The target is a NIPSNAP family protein from Paraburkholderia.

Target sequence: MIYELRQYTPNPEKESIMRERFLKTLPLFEKHGLTLVFATNPVEDPRQLWYVLSFESEPARVAAWAAFLADPEWLEIKKQSEVGGPVLQEIKKSILAGDSAVAEALAASK

Starting nanobody, numbered sequentially rather than by an antibody scheme: QVQLQESGGGLVQAGGSLRLSCAASGSTFNIDYMGWYRQAPGKQREFVAISVETATAYAGSVKGRFTISRDNAKNTVYLQMNSLEPEDTAVYYCNVFAHYRDYWGQGTQVTVSA

This is the structural model for those sequences.
């Protein structure tokens, strides 16, 4: 199991468009195996959108992204959202793996 | 700023092959994904192929006939098109996502005659 943390910073005046686009994107994430774990806004900057995806493996992660980015529905959603210009100022992403020793210890304590 | 230069288009008979190239230049660090799209006259632009790191995906109409590949050292993406048919006739566009936005080439014409 691996995770991908994504941290979006919207361009000025694009906060609502970013959130609306994200909500429209969720069915396509599910369709292509991008499993949403949670999504939130940081307290110190609630304009940002932070979310975590989970994947079974690195090959599954890159395949899921390729399939999602190829989806004509995503292409149309992105095109419509960016009529007034780019929505995002910055994307940070981090690929995260669990410490299997820690995970096994936590499971055993139950 | 990223600039894209497509090449390799042209006229070919049905059943033939072409190889398209798209070289990216300028600020080419951190290219996220690269792909190919096409637009026939009077139709909407449609997806053809995409490369995300080591993974690829294809439109159903070209799967098995077209192959996308990358040369990261040259910041170049290729589209090998085999078993071409007249319905593949279109302007082919290179797409690169970098610096939080899409970049598009000006397109290269592919014409497949019966």
């Amino acid at each position: 199991m691996i995770y991908e943390l994504r941290q979006y910073t919207p361009n000025p005046e694009k906060e609502s468009i970013m959130r609306e686009r994200f909500l429209k994107t969720l069915p396509l994430f599910e369709k292509h195996g991008l499993t949403l774990v949670f999504a939130t806004n940081p307290v110190e900057d609630p304009r940002q959108l932070w979310y975590v995806l989970s994947f079974e493996s690195e090959p599954a992660r890159v395949a899921a992204w390729a399939a999602f980015l190829a989806d004509p529905e995503w292409l149309e959603i992105k095109k419509q959202s960016e009529v007034g210009g780019p929505v995002l100022q910055e994307i940070k992403k981090s690929i995260l793996a669990g410490d299997s020793a820690v995970a096994e210890a936590l499971a055993a304590s139950k | 700023q990223v600039q894209l230069q497509e090449s390799g288009g042209g006229l070919v008979q049905a059943g033939g092959s072409l190889r398209l190239s798209c070289a990216a230049s300028g600020s080419t660090f951190n290219i996220d994904y690269m792909g190919w799209y096409r637009q026939a006259p009077g139709k909407q632009r449609e997806f053809v192929a995409i490369s995300v790191e080591t993974a690829t995906a294809y439109a159903g109409s070209v799967k098995g006939r077209f192959t996308i590949s990358r040369d990261n050292a040259k910041n170049t993406v290729y589209l090998q098109m085999n078993s071409l048919e007249p319905e593949d006739t279109a302007v082919y566009y290179c797409n690169v996502f970098a610096h939080y936005r899409d970049y598009w080439g000006q397109g290269t014409q592919v014409t497949v005659s019966a």

All structures and binding outcomes here come from computational prediction, not from measurement.

## Variant 1: V52N

The binder's Val52, in CDR2, packs against Trp65 and Ala66 on a target helix. Variant V52N is predicted to be affinity-lowering. The model cannot place it on the target with confidence, so its contacts are unknown. A polar amide is probably a poor substitute for valine against this nonpolar patch. The starting design remains the template, the best design so far and the basis for the next variant.

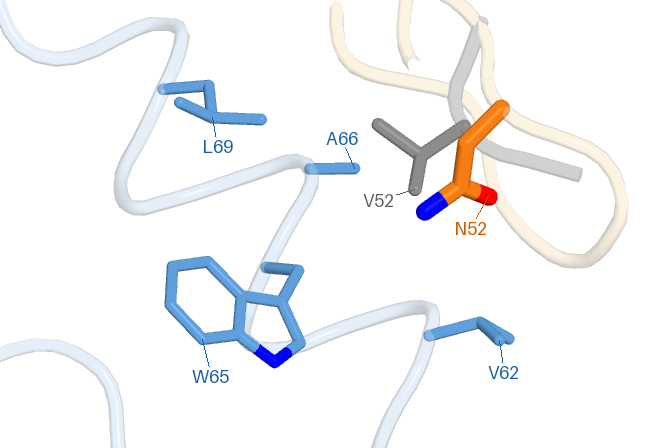
V52N overlaid on the template's pose near target Val62, Trp65, Ala66 and Leu69, with the old side chain gray, the new one orange and target residues blue. The close-ups each come from a single predicted structure, whose polar contacts are dashed; the discussion ignores those that don't recur across predictions.

## Variant 2: Y33F, V52S, A57L

In CDR1, Tyr33 rests on target Leu69 and hydrogen-bonds to target Lys78. In CDR2, Val52 meets the target's Trp65 and Ala66, and Ala57 also touches Ala66. The predicted result of changing them together is a setback, and the template stays. No reliable complex emerges. The lost hydroxyl at 33, the polar group at 52 and the added bulk at 57 could each contribute.

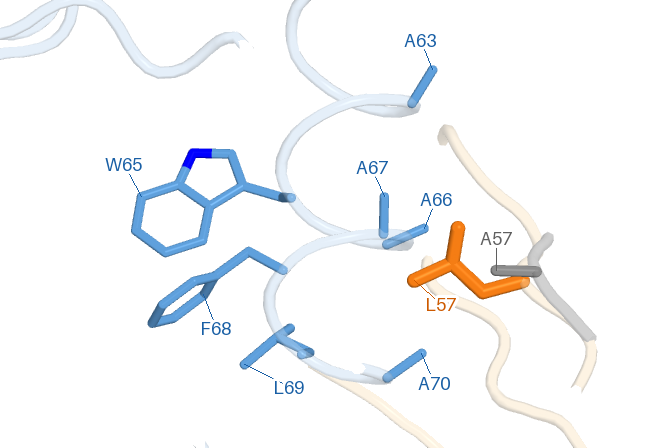
A57L superimposed on the template's pose, beside the target stretch from Ala63 to Ala70.

## Variant 3: T54G, F97Y

Thr54 in CDR2 only grazes target Val62, while Phe97 in CDR3 packs against Ile91 on a target strand. T54G with F97Y strengthens predicted binding, and this variant becomes the template.

Gly54 makes no consistent contact, and Tyr97 just brushes the target's Lys78 and Ile91. Elsewhere, the binder's Arg101 gains packing against target Pro86, and its Val52 loses contact with target Trp65. The loops may settle slightly differently, but the contacts do not clearly explain the gain or show which change produces it.

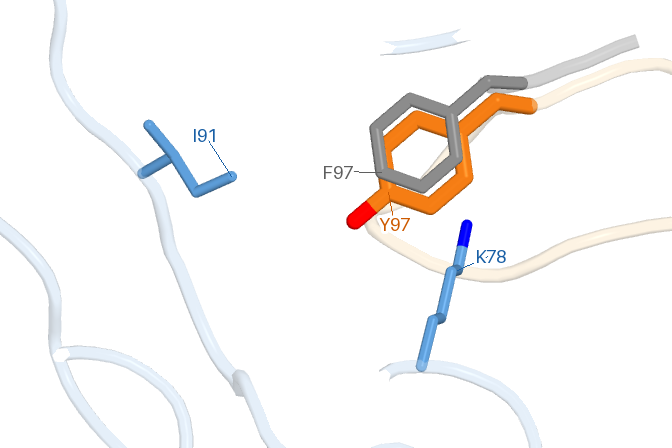
F97Y with target Lys78 and Ile91.

## Variant 4: A57Y

The methyl group of the binder's Ala57 sits against target Ala66. With A57Y, affinity will probably fall sharply. The binding mode becomes uncertain, and the change is dropped. An alanine-to-alanine contact suggests that the binder approaches the helix closely here, likely leaving too little room for an aromatic ring.

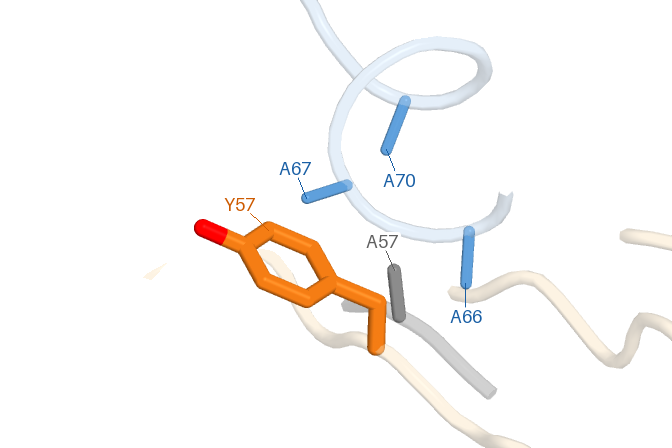
A57Y with target Ala66, Ala67 and Ala70.

## Variant 5: E53Y, Y100K, D102K

Glu53 in CDR2 forms a salt bridge with target Arg61 and packs on Val62, though it lies near the target's like-charged Glu58. In CDR3, Tyr100 covers target Gln89, Glu90 and Ile91, while Asp102 pairs with target Lys78 close to Glu82. The variant is classed as strongly affinity-lowering in the prediction and is set aside.

No dependable pose is found. Removing the acids might relieve repulsion from the target's glutamates, but it also sacrifices their salt bridges, and the ring at 100 goes too. These effects cannot be separated.

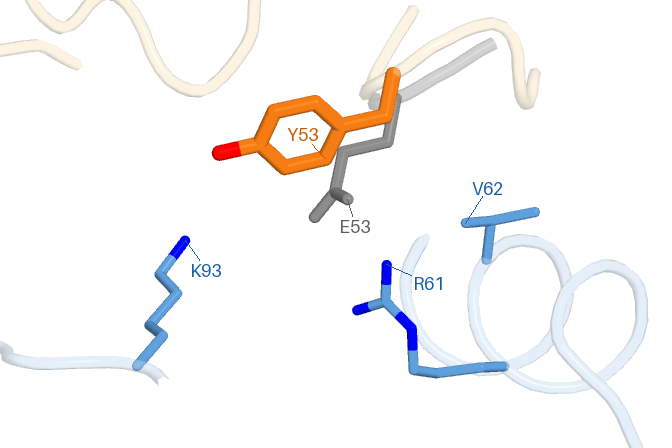
E53Y laid over the template's pose, with target Arg61, Val62 and Lys93.

## Variant 6: A55L

Ala55 in CDR2 packs against target Val62, on the same helix as Ala66. The computed verdict on A55L is a large setback, so alanine stays. The model no longer settles on a bound arrangement. Leucine suits valine chemically, so size is the likelier problem: a longer, branched side chain may hold CDR2 away from the helix.

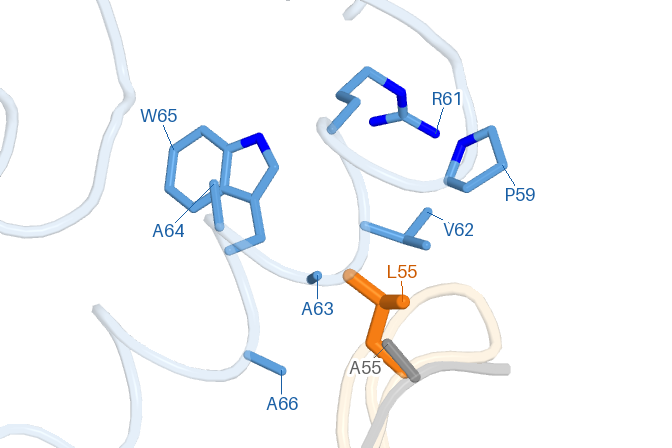
A55L placed on the template's pose, alongside target Pro59 and Arg61 through Ala66.

## Variant 7: Y100M, R101Y

The binder's Tyr100 lies along target Gln89 to Ile91, and its neighbor Arg101 touches Pro86 in a target loop. This pair of changes weakens predicted binding and is not kept.

Met100 contacts the target's Leu88 and Ile91 but no longer Gln89 or Glu90, while Tyr101 keeps the Pro86 contact. A flexible methionine may cover the strand less well than a flat ring, although the change at 101 could share responsibility.

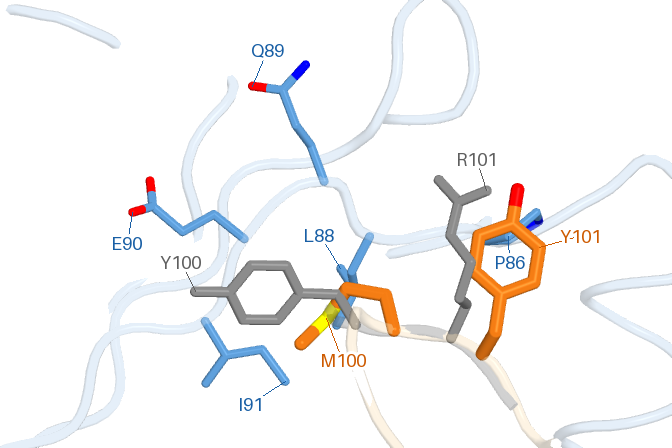
Y100M and R101Y with target Pro86 and Leu88 through Ile91.

## Variant 8: Y33F, Y100D

Binder Tyr33 touches the target's Leu69 and hydrogen-bonds to its Lys78, and binder Tyr100 packs on the strand around Glu90. With both replaced, affinity is expected to drop steeply, and the template stands. The complex cannot be modelled convincingly. Phenylalanine cannot make the hydrogen bond, while aspartate removes a ring and brings negative charge near target Glu90. This variant alone cannot apportion the loss.

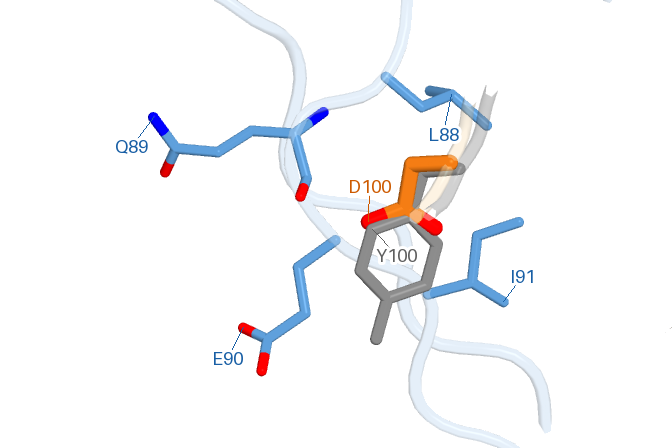
Y100D overlaid on the template's pose, with target Leu88 through Ile91.

## Variant 9: E53R, A57K, R101S

In the template, Glu53 pairs with target Arg61, Ala57 meets target Ala66, and Arg101 leans on target Pro86. The combination is predicted to be strongly affinity-lowering and is discarded. Its placement on the target is unresolved. Arg53 would face a like charge, Lys57 would crowd an apparently tight spot, and Ser101 may be too short to reach the proline. Any of these could matter.

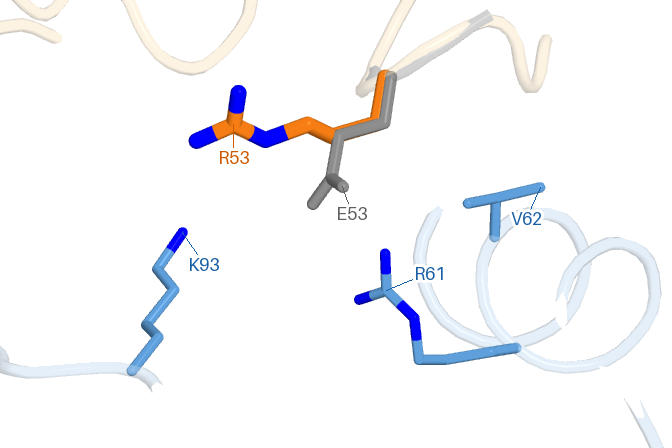
E53R superimposed on the template's pose, near target Arg61, Val62 and Lys93.

## Variant 10: A57G

This change removes the binder methyl group that touches target Ala66. In summary, A57G is a large predicted setback, and Ala57 is retained. No trustworthy pose results. Glycine gives up the contact and may also loosen the backbone. Taken with A57Y, this suggests that position 57 needs a side chain, but a small one.

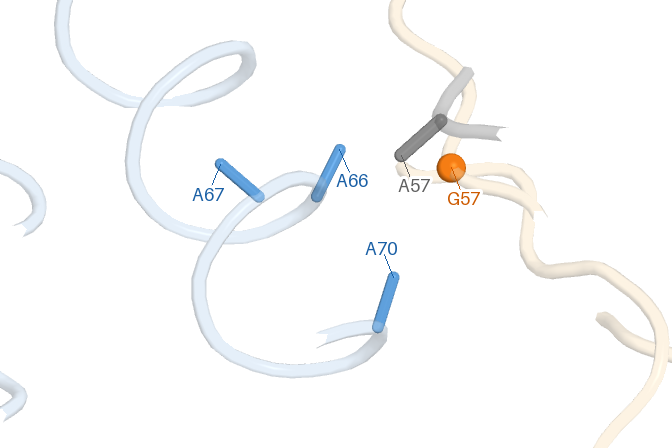
A57G with target Ala66, Ala67 and Ala70.

## Variant 11: Y33G

The binder's Tyr33 links two target helices, packing on Leu69 in one and hydrogen-bonding to Lys78 in the other. Y33G greatly weakens binding in the model, so the template is unchanged. The variant has no well-defined bound position. Deleting the side chain probably leaves a gap over Leu69 and makes CDR1 more flexible. The result does not distinguish the value of the ring from that of its hydroxyl.

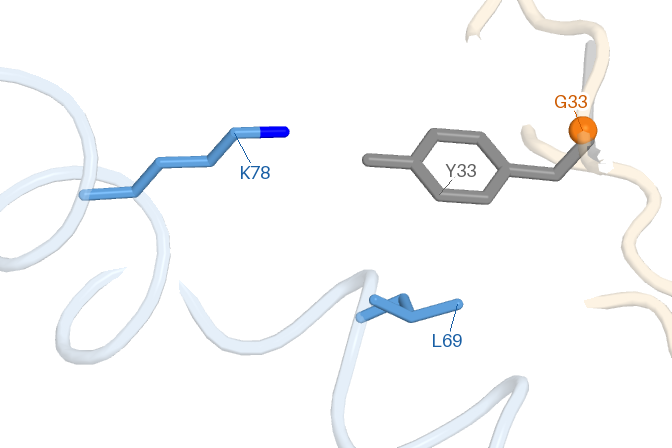
Y33G laid over the template's pose, with target Leu69 and Lys78.

## Variant 12: Y100D

Here the binder's Tyr100, which covers target Gln89, Glu90 and Ile91, is changed on its own. With Y100D, affinity will probably decrease greatly, and the change is rejected. Again the model finds no credible complex, so this change is enough for a loss like that of variant 8, even without Y33F. A short acid likely offers little packing to Ile91 and may be repelled by Glu90.

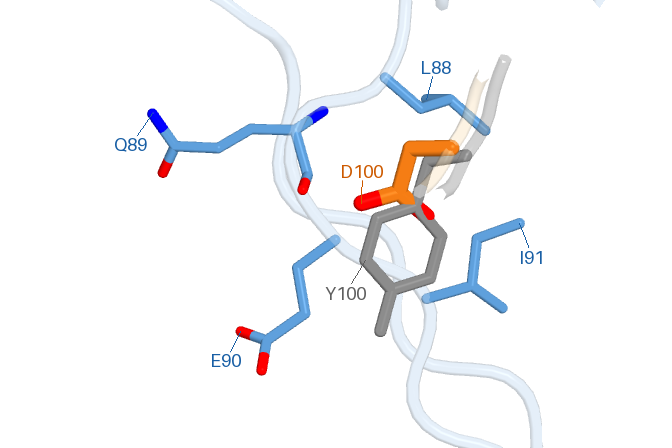
Y100D placed on the template's pose, beside target Leu88, Gln89, Glu90 and Ile91.

## Variant 13: D32E

Asp32 in CDR1 forms a salt bridge with Lys93 on the target strand. Variant D32E is predicted to be roughly affinity-preserving, and the template keeps aspartate. Glu32 maintains the salt bridge, and the binder's Tyr100 gains a hydrogen bond to the backbone of target Ile91, without a clear net benefit. The flexible lysine can presumably accommodate an acid of either length.

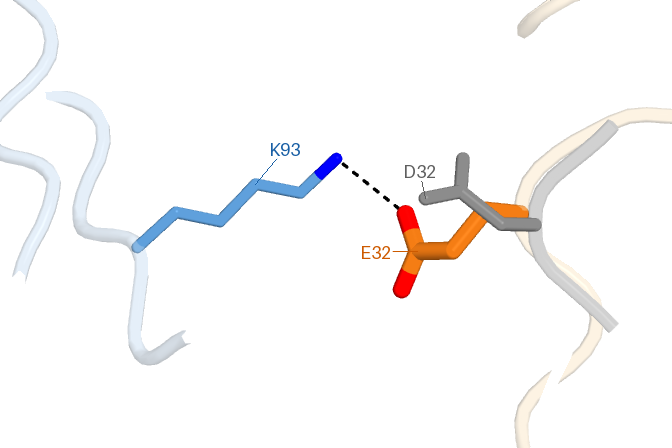
D32E with target Lys93.

## Variant 14: I50D, E53V, Y100K

Ile50 in CDR2 packs against target Leu69. The binder's Glu53 contacts target Arg61 and Val62, and its Tyr100 lies on the strand. Together these changes amount to a major predicted setback, and none is carried forward. The model gives no firm pose. Plausible causes include a charge against leucine, a lost salt bridge and a lost ring, but none is tested separately here.

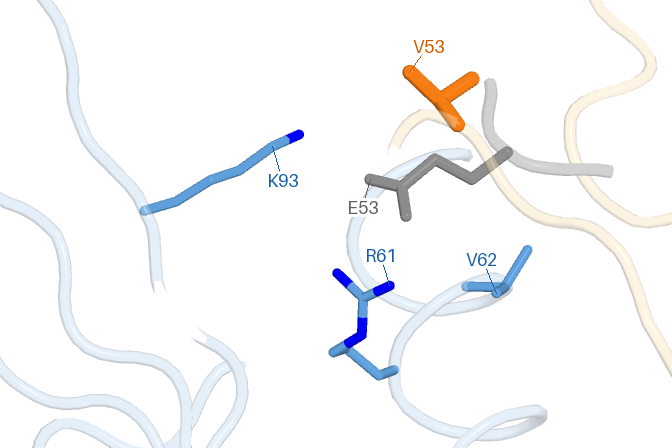
E53V with target Arg61, Val62 and Lys93.

## Variant 15: D32W

Position 32 of the template still holds the aspartate that pairs with target Lys93. D32W greatly strengthens predicted binding and becomes the new template.

The salt bridge is gone, and Trp32 packs against the target's Trp65 and Leu69. Burying a broad indole against these hydrophobic residues probably contributes more than the ion pair, which must compete with water. This also fits the neutral D32E result, since glutamate only preserves the original interaction.

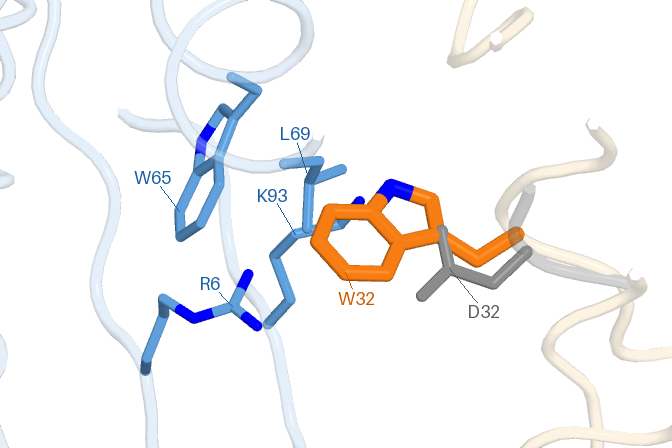
D32W with target Arg6, Trp65, Leu69 and Lys93.

## Variant 16: F29S, A57S, Y100F

Phe29 in CDR1 has no persistent target contact. The binder's Ala57 touches target Ala66, and its Tyr100 covers target Gln89 to Ile91. With these changes, affinity will probably increase, and the variant takes over as the template.

Ser29 likewise makes no lasting contact, while Ser57 and Phe100 keep their predecessors' packing. The binder's Tyr33 loses its hydrogen bond to target Lys78. Serine is consistent with a small side chain at 57, and phenylalanine shows that the hydroxyl at 100 is dispensable in this setting. The contacts do not explain the gain, and no single change can be credited.

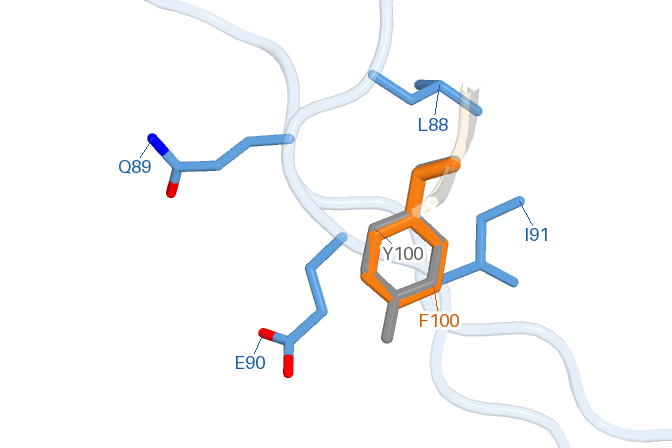
Y100F with target Leu88 through Ile91.

## The resulting design

Variant 16 is the best design overall, carrying F29S, D32W, T54G, A57S, F97Y and Y100F. It is predicted to bind far better than the starting nanobody, with a confidently modelled interface.

Final sequence: QVQLQESGGGLVQAGGSLRLSCAASGSTSNIWYMGWYRQAPGKQREFVAISVEGATSYAGSVKGRFTISRDNAKNTVYLQMNSLEPEDTAVYYCNVYAHFRDYWGQGTQVTVSA

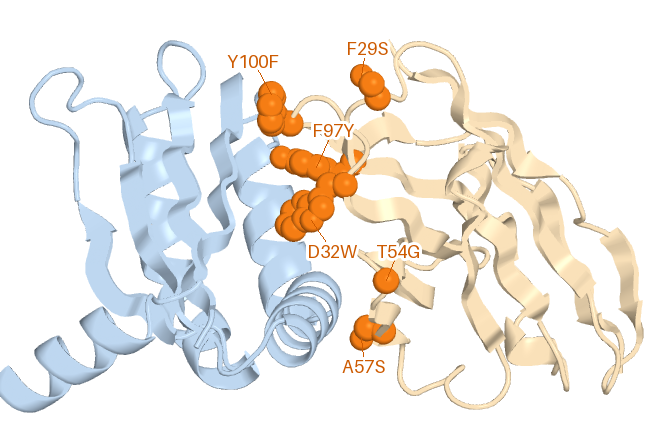
The whole final complex, with the target pale blue, the binder pale orange and side chains that differ from the start as orange spheres.

## What the target wants

The predictions favor hydrophobic coverage of the target helix around Trp65, Ala66 and Leu69. The binder's Trp32 provides the clearest gain, and its Tyr33, Ile50 and Val52 also pack on Leu69. Framework residues Tyr37 and Phe47 extend the interface to target Leu75, with Phe47 also reaching Ala70, though neither is varied here. Glycine at binder position 33 and asparagine at 52 are disfavored.

Opposite target Val62 and Ala66, the predictions favor small side chains: alanine at binder position 55, and alanine or serine at 57. Avoid bulk at either position and glycine at 57.

Along target Gln89 to Ile91, an aromatic ring at binder position 100 fares best, with Arg101 beside it on target Pro86. Aspartate at 100 is strongly disfavored, and lysine and methionine appear only in combinations predicted to bind worse.

The final model also pairs binder Glu53 with target Arg61 and Lys93, and binder Asp102 with target Lys78, despite the nearby target acids Glu58 and Glu82. Keeping both binder acids is the cautious choice, although they are only ever replaced alongside other changes. At position 32, by contrast, the predictions favor trading the salt bridge for a large aromatic side chain that reaches the target's Trp65 and Leu69.